The binder covers a surface of helices and loops on the omega subunit of DNA-directed RNA polymerase from Nitrospinota, including an acidic stretch near the C-terminus.

Target: MDEILVLEKKALDVVKSRYLLCILVAQRIHQLEKGAQPTIEVKEAEYDSPKSFYELSLREIIEGNMDLEQISA

Starting antibody Fv: VH: EVQLVQSGAEVKKPGASVKVSCKASGYIFLLNQIHWVRQAPGQGLEWIGGIAPATGRTFYRRKFQGRVTMTADTSTSTVYMELSSLRSEDTAVYYCARLAFFGTVLGFWGQGTLVTVSS VL: DVQVTQSPSSLSASVGDRVTITCRSSESITSSNGGSFLSWYLHKPGKAPQLLIFEISNRASGVPDRFSGSGSGTDFTLTISSLQPEDFATYYCQQRRGYRFTFGQGTKVEIK

Structure prediction before any mutation:
């Protein structure tokens, strides 16, 4: 099974809304592109592109680190 | 509005266990970890541990390993902290707190639960 | 676990004074990007702790601008530029590494 599809399913199970999941991930990718600190342990060289930020964002949601109150900031 | 409401005060004898509840509202329960912090009389804040409700993964301060169990009930949006083999030095106010700012801090706190351990 | 130590343990100051509290970690908590998960809390008896500063220097919502944070590596500082009567409280620094948190022992600020 594609590893990213497994992460997507797990993150969707957390958020319970595909629409909200898309919003959270898009905004978090944008923040990470602007230099926001990842909230899980990563090597910077492994997570330095939009695709890798997508995976990172999904992992952050799964781990219980996403903050709806701060997404629009 | 994010709210964490804790169960009421408890009085216990040494050797017993206590289970404190923390009911969350105003956000998506599975989205954020909840952690527990206590303050004994005359002492500072002490982190006990936390739980990620989505996965059930727990994180315990080493000194509490083996005595503390944290669980989450998604159907009621409630986390529980159970502390066993109580001693008088476990007398404290116990707080639950939710992560904020992308998991970097404890940003939303419950009102606290006084647990008194006395003979 | 990373240990954090505050200085001083207590202090007395007058309204209007500049107050500085320091927090030292047992090992560097600053990432290569310059960010660190170091925060400051205010705690009054009978109330839950209140977040003041997150990620070294960012004020939480509603926190007056007289509160500021700075530091890097192992040394961090909370500054209150002009102490007010409502600032009587105990202040805690707190670090996060992984999902493990450590609080400093606290600094009691008394208004005189």
């Amino acid at each position: 099974m594609d590893e990213i599809l497994v992460l997507e399913k797990k993150a969707l199970d957390v958020v319970k809304s595909r629409y909200l999941l898309c919003i959270l991930v898009a905004q978090r990718i944008h923040q990470l592109e602007k230099g926001a600190q990842p909230t899980i342990e990563v090597k910077e060289a492994e997570y330095d592109s939009p695709k890798s930020f997508y995976e990172l964002s999904l992992r952050e949601i799964i781990e219980g680190n996403m903050d709806l109150e701060q997404i629009s900031a | 509005e994010v709210q964490l409401v804790q169960s009421g005060a408890e009085v216990k004898k040494p050797g017993a266990s206590v289970k404190v509840s923390c009911k969350a509202s105003g956000y998506i329960f599975l989205l954020n970890q909840i952690h527990w912090v206590r303050q004994a009389p005359g002492q500072g804040l002490e982190w006990i541990g936390g739980i990620a409700p989505a996965t059930g993964r727990t994180f315990y301060r080493r000194k509490f390993q083996g005595r503390v169990t944290m669980t989450a009930d998604t159907s009621t949006s409630t986390v529980y902290m159970e502390l066993s083999s109580l001693r008088s030095e476990d007398t404290a106010v116990y707080y639950c707190a939710r992560l904020a700012f992308f998991g970097t801090v404890l940003g939303f706190w419950g009102q606290g639960t006084l647990v008194t351990v006395s003979s | 676990d990373v240990q954090v130590t505050q200085s001083p343990s207590s202090l007395s100051a007058s309204v209007g004074d500049r107050v500085t509290i320091t927090c030292r970690s047992s090992e560097s908590i600053t990432s290569s990007n310059g960010g660190s998960f170091l925060s400051w809390y205010l705690h009054k008896p009978g109330k839950a702790p209140q977040l003041l500063i997150f990620e070294i220097s960012n004020r939480a919502s509603g926190v007056p601008d007289r509160f500021s944070g700075s530091g890097s590596g192992t040394d961090f500082t909370l500054t209150i530029s002009s102490l007010q009567p409502e600032d009587f409280a105990t202040y805690y620094c707190q670090q996060r590494r992984g999902y493990r948190f450590t609080f400093g022992q606290g600094t009691k600020v008394e208004i005189k």

Binder residues are marked VH or VL and numbered sequentially along each chain; unmarked residues are the target's. All structures and binding effects here are computed, not measured. The reference is the best design so far, initially the starting Fv.

## Candidate 1

VH Ile28 grazes Val14, Val15, Leu20 and Leu68, while VL Phe37 rests against Gln37. Should VH I28R with VL F37T bind worse than the reference?

Yes, it is predicted to bind worse. No reliable pose emerges, so lost nonpolar packing is only a possible cause.

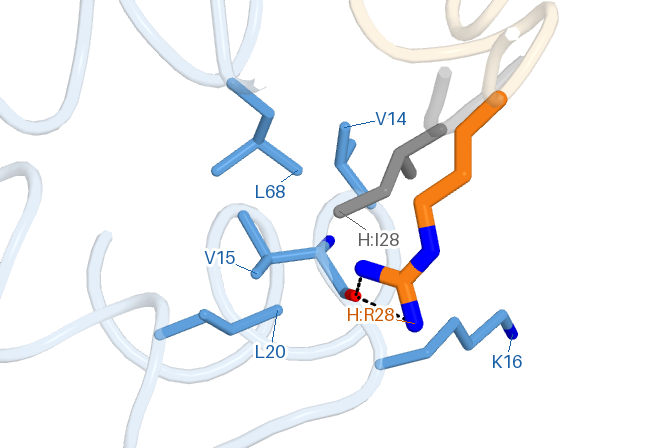
VH I28R near Val14, Val15, Lys16, Leu20 and Leu68, with the old side chain gray, the new orange and target residues blue. Throughout, dashed lines are the polar contacts of just the one model drawn; the text goes by what most predictions agree on, which may be fewer bonds.

## Candidate 2

VL Ser31 hydrogen-bonds to Gln37, and VL Tyr99 to Glu63 and Asn65. Is VL S31E/Y99A worth making?

Not for binding; little change is expected. Neither new residue keeps steady contact, but new VL backbone bonds to Pro38 and Val42 may compensate.

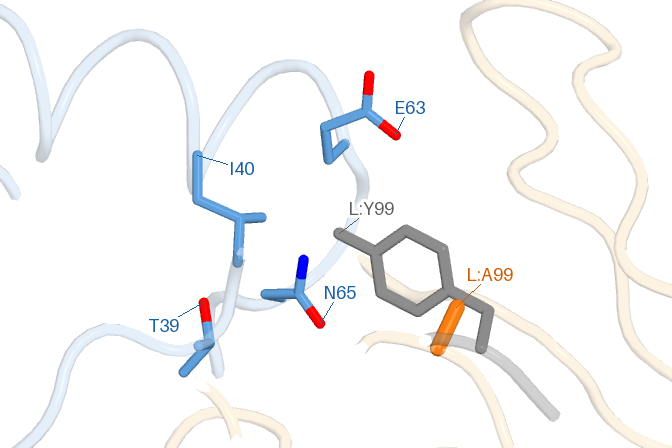
VL Y99A near Thr39, Ile40, Glu63 and Asn65.

## Candidate 3

VL Gly35 brushes Gln37. Is VL G35N a gain-of-affinity mutation?

No, predicted affinity is about the same. The asparagine settles against Gln37, apparently adding little.

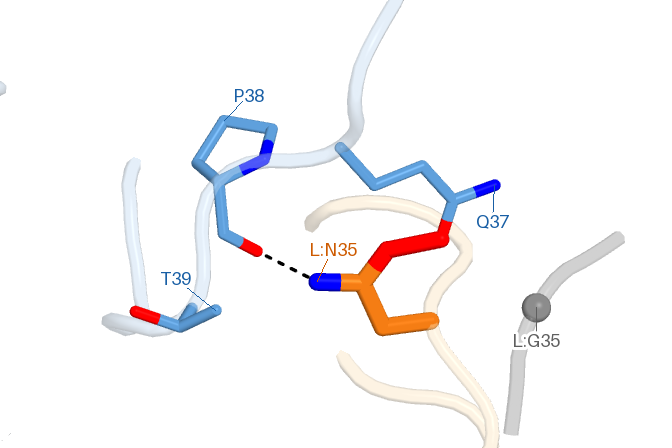
VL G35N near Gln37, Pro38 and Thr39, with the old binder overlaid on the new pose.

## Candidate 4

VH Leu99 lightly contacts Gly64 and Asn65. Would VH L99Y mature affinity?

No, it erodes predicted affinity. The ring may be too bulky, though no dependable pose confirms this.

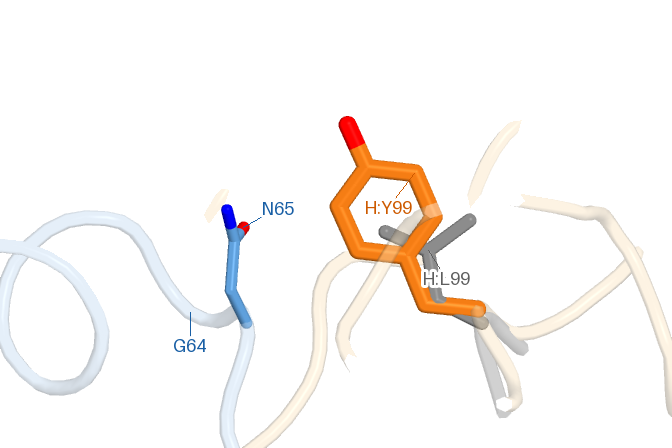
VH L99Y near Gly64 and Asn65.

## Candidate 5

VH Gln33 hydrogen-bonds to the backbones of Glu63 and Gly64, and VL Arg96 to that of Thr39. Is VH Q33Y with VL R96Q worth synthesizing for tighter binding?

No, it is expected to bind worse. The pose is uncertain, and neither mutation can be singled out.

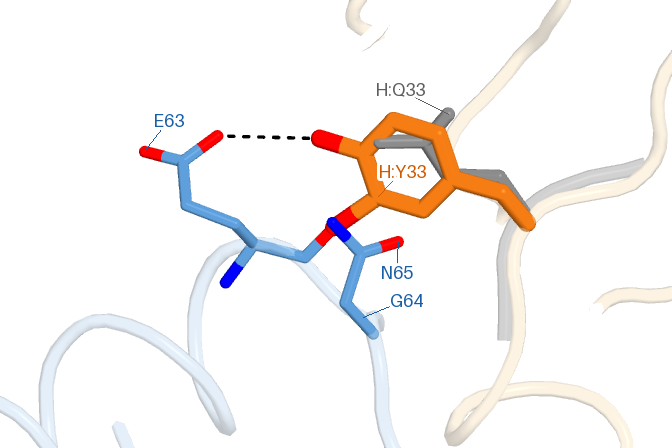
VH Q33Y near Glu63, Gly64 and Asn65.

## Candidate 6

VL Ser36, in CDR-L1, has no steady target contact. Should VL S36N bind worse than the reference?

No, it is predicted to bind better and becomes the reference. The asparagine also lacks steady contact, but VL Asn33 and VL Gly35 gain backbone bonds with Val42 and Pro38, and VL Arg97 forms a salt bridge with Glu41. The benefit seems indirect, perhaps through loop shape.

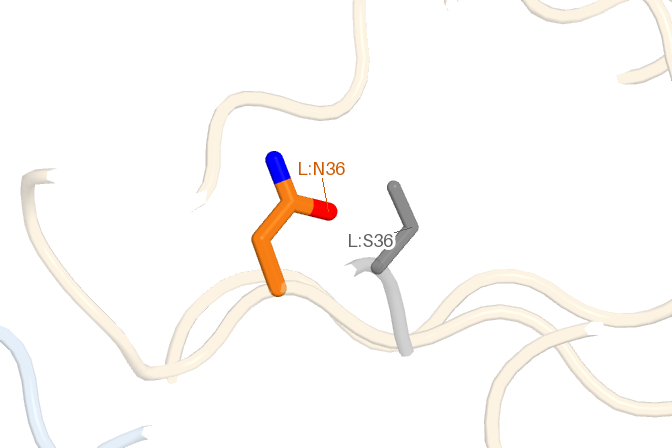
VL S36N, with the old binder overlaid on the new pose and no target residue close enough to draw.

## Candidate 7

In CDR-H3, VH Phe101 lies against Gln70 and bonds through its backbone to Asp67; VH Phe102 contacts Gln31, Met66 and Gln70. Is VH F101G/F102N worth trying?

Probably, yes. A large gain is predicted, and the pair is carried forward. VH Gly101 keeps the backbone bond, while VH Asn102 hydrogen-bonds to Gln31 and Asp67 and still meets Met66. VL also gains contacts from Ile71 to Ala73. A small amide plausibly suits this polar patch better than a ring, though the two mutations are not separated.

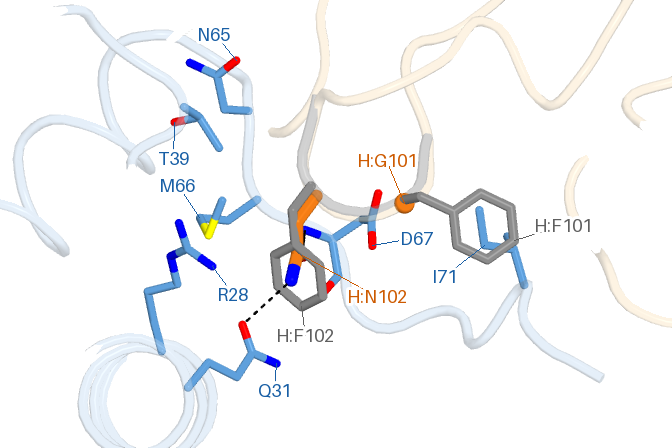
VH F101G/F102N amid target residues including Gln31, Met66 and Asp67.

## Candidate 8

VH Leu99 now skims Gly64, Asn65 and Asp67. Does VH L99T raise affinity?

No, it reduces predicted affinity. Threonine makes only marginal contact, VH Asn32 loses its bond to Met66, and VH Gln33 loses its bond with Gly64. Since tyrosine also fares worse, leucine's size and shape may support these neighbors.

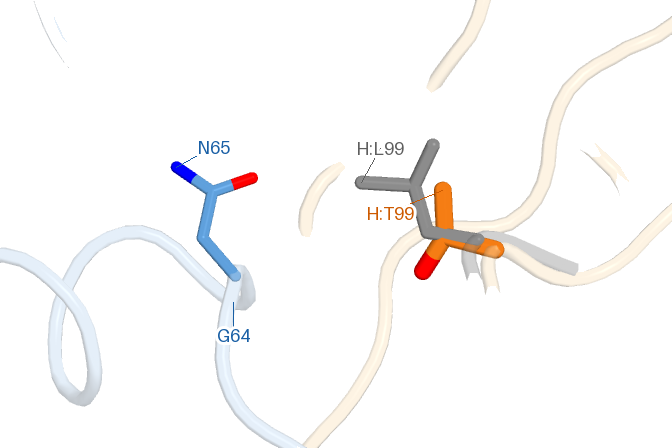
VH L99T near Gly64 and Asn65.

## Candidate 9

VH Tyr27 just reaches Glu69, and VL Ser61 shares a backbone bond with Ile71. Would VH Y27N with VL S61L count as affinity-maturing?

No, computed affinity falls. The leucine keeps that bond and adds packing against Ile71 and Ser72, but VL Tyr99 loses Asn65. Removing the VH ring might unsettle CDR-H1; the contacts leave the cause open.

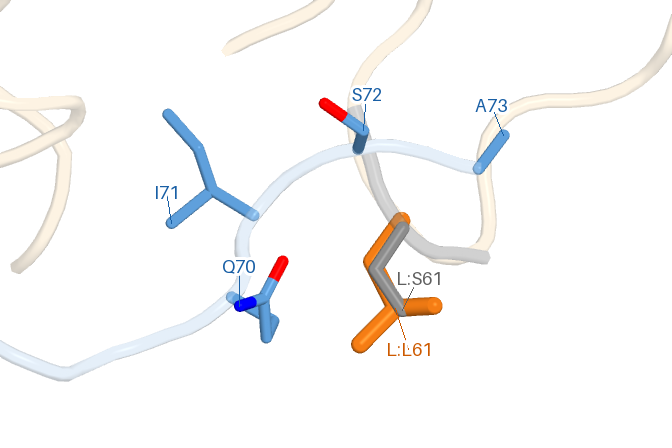
VL S61L near Gln70, Ile71, Ser72 and Ala73.

## Candidate 10

VL Ser61, in CDR-L2, holds Ile71 through its backbone. Is VL S61M worth synthesizing for tighter binding?

Probably not; predicted binding looks unchanged. Methionine preserves the bond and leans on Gln70 and Ile71, suggesting that extra packing here earns little.

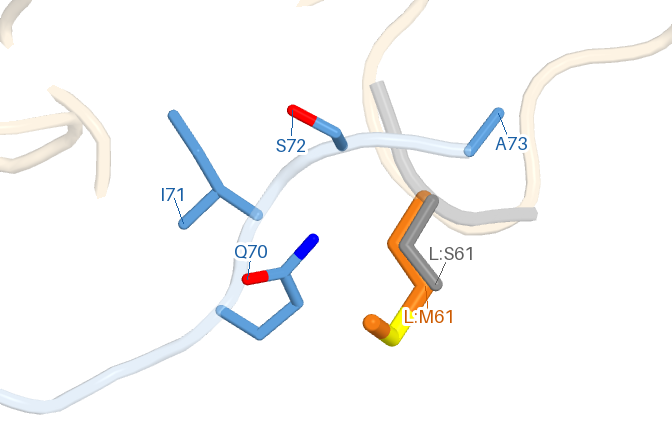
VL S61M near Gln70, Ile71, Ser72 and Ala73.

## Candidate 11

VH Gln33 bonds to Glu63 and Gly64 and nestles against the latter; VL Ser61 pairs with Ile71. Should VH Q33T with VL S61Y bind worse than the reference?

Yes, weaker binding is predicted. Both backbone-to-backbone bonds survive, but threonine loses the Glu63 bond and the Gly64 packing, probably because it lacks glutamine's reach. The tyrosine may also contribute.

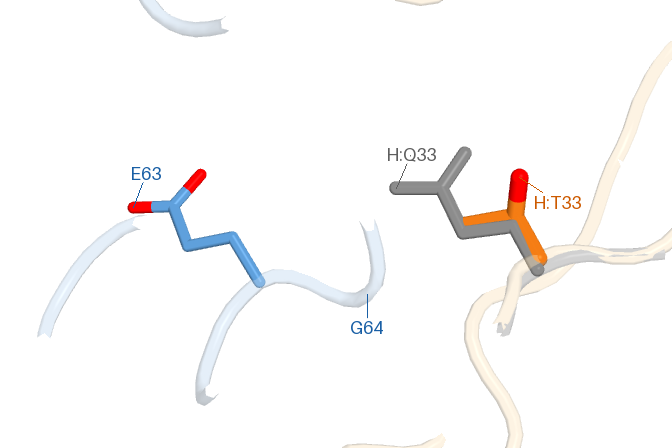
VH Q33T near Glu63 and Gly64.

## Candidate 12

VH Gly101 bonds through its backbone to Asp67, and framework residue VL Phe54 covers Ile71 and Ser72. Is VH G101Q with VL F54Y worthwhile?

Not for binding; no real change is expected. Glutamine keeps the backbone bond, while the tyrosine loses steady contact and VL backbone bonds to Ile71 and Ala73 disappear. New VH packing against Leu68 may offset the losses.

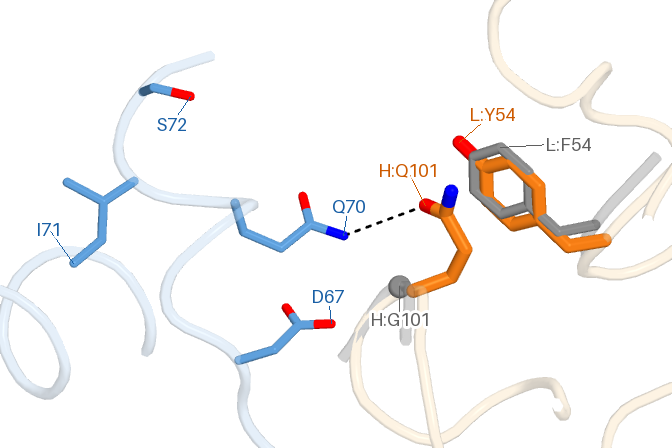
VH G101Q and VL F54Y with Asp67, Gln70, Ile71 and Ser72.

## Candidate 13

VL Arg59 shares a backbone bond with Ala73, and VL Tyr99 both packs against and hydrogen-bonds to Glu63 and Asn65. Does VL R59Y/Y99N bring a gain in affinity?

Yes, predicted affinity improves, making this the reference. Both new residues make only faint contact, but VH Arg57 gains a salt bridge with Glu63, VH Leu99 meets Asn65, and VL Gly35 bonds to Gln37. Neighboring loops may settle better. That salt bridge also appears in candidates that do not improve, so it is an incomplete explanation.

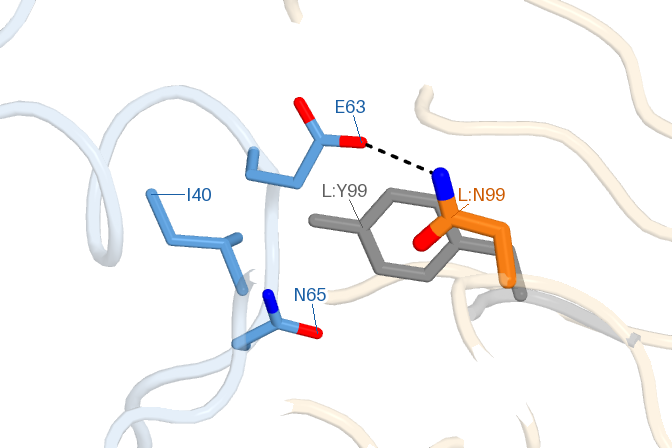
VL Y99N near Ile40, Glu63 and Asn65.

## Candidate 14

VL Gly35 now makes backbone bonds to Gln37 and Pro38, and VL Phe37 sits against Gln37 and Thr39. Would VL G35Y/F37H mature affinity?

No, predicted affinity drops sharply. Tyrosine trades those bonds for contact with Thr39 and Ile40, histidine scarcely reaches the target, and the Glu41 salt bridge breaks. CDR-L1 is probably displaced.

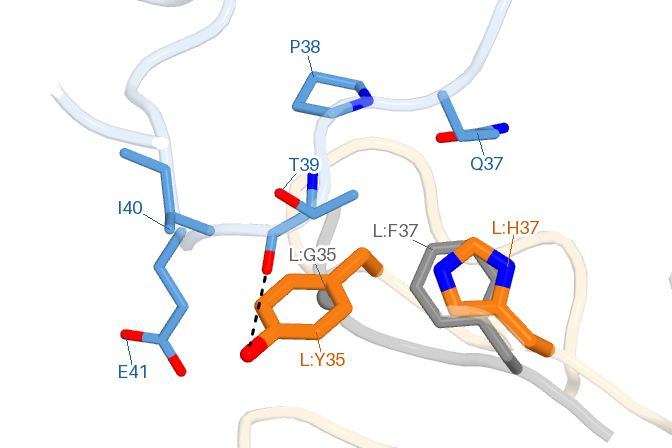
VL G35Y/F37H beside Gln37 through Glu41.

## Candidate 15

VL Gly35 holds Gln37 and Pro38, while VL Phe54 contacts Ile71 and Ser72. Is VL G35N/F54Y worth synthesizing for tighter binding?

No, it is predicted to bind far worse. Asparagine keeps the Pro38 bond and meets Thr39 and Ile40, but the Gln37 bond, the Glu41 salt bridge and the ring's packing vanish, and VH Asn102 loosens. Both mutations appear in earlier neutral candidates, so either they combine badly or the more closely engaged loop now needs glycine.

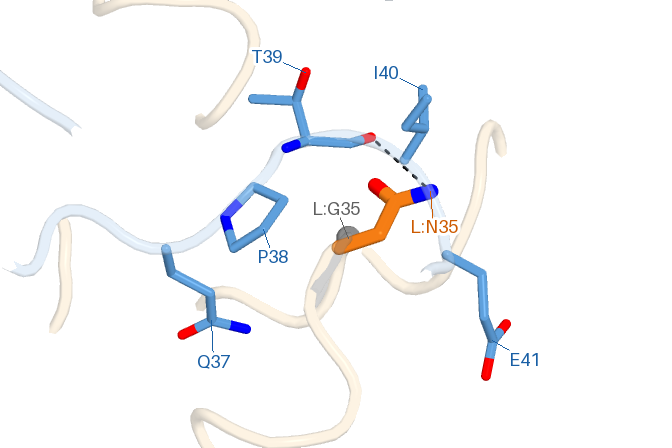
VL G35N beside Gln37 through Glu41.

## Candidate 16

VH Gly26 grazes Glu69, and VL Gly35 bonds to Gln37 and Pro38. Should VH G26K with VL G35L bind worse than the reference?

Yes, far worse by prediction. Lysine remains marginal, while leucine presses against Thr39, Ile40 and Glu41. CDR-L1 loses backbone bonds, and the Glu41 salt bridge breaks again. Crowding at VL 35 is the likely common cause, though no single mutation tests it in this reference.

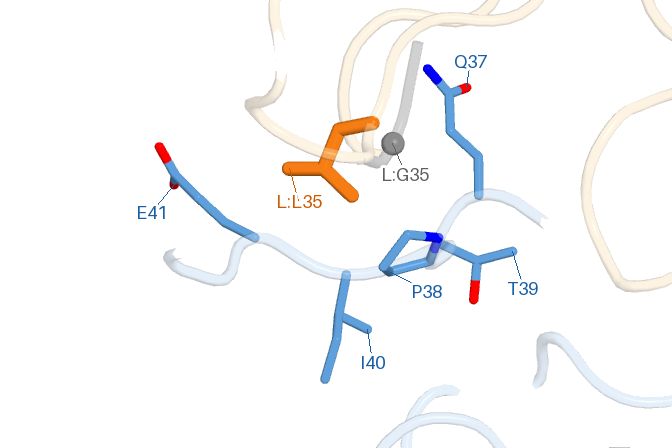
VL G35L beside Gln37 through Glu41.

## What the target wants

Candidate 13 is the best design, predicted to bind far better than the start. It carries VH F101G/F102N and VL S36N/R59Y/Y99N.

Final sequence: VH: EVQLVQSGAEVKKPGASVKVSCKASGYIFLLNQIHWVRQAPGQGLEWIGGIAPATGRTFYRRKFQGRVTMTADTSTSTVYMELSSLRSEDTAVYYCARLAGNGTVLGFWGQGTLVTVSS VL: DVQVTQSPSSLSASVGDRVTITCRSSESITSSNGGNFLSWYLHKPGKAPQLLIFEISNYASGVPDRFSGSGSGTDFTLTISSLQPEDFATYYCQQRRGNRFTFGQGTKVEIK

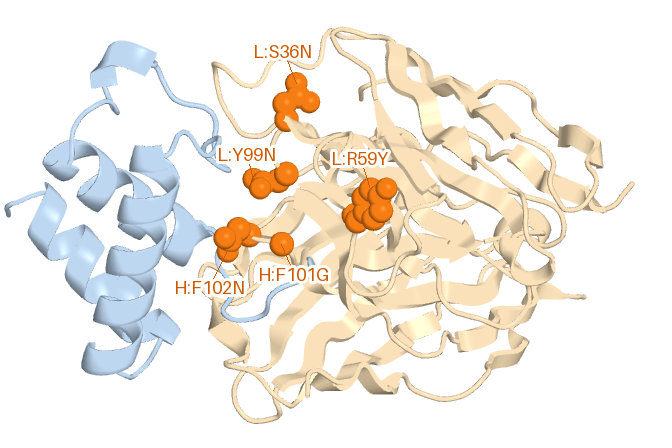
The final complex, with the target pale blue, the binder pale orange and side chains that differ from the start as orange spheres.

The predictions favor a binder that hydrogen-bonds along two target stretches. From Glu63 to Glu69, they favor amides at VH 32, VH 33 and VH 102, with VH Arg57 and VH Arg98 pairing with the acids and leucine at VH 99. From Gln37 to Val42, they favor close backbone contact, with glycine at VL 35, asparagine at VL 36 and VL Arg97 facing Glu41.

Around these stretches, VH Ile28, VH Leu30 and VH Leu31 cover nonpolar helix residues, while VL Phe37 and VL Phe54 supply aromatic packing. Rings appear dispensable at VH 101, VH 102 and VL 99, and added bulk at VL 61 shows no benefit. The predictions argue against replacing VH Gln33 or VH Leu99, and most strongly against variants that add a side chain at VL 35 once that loop lies against the target.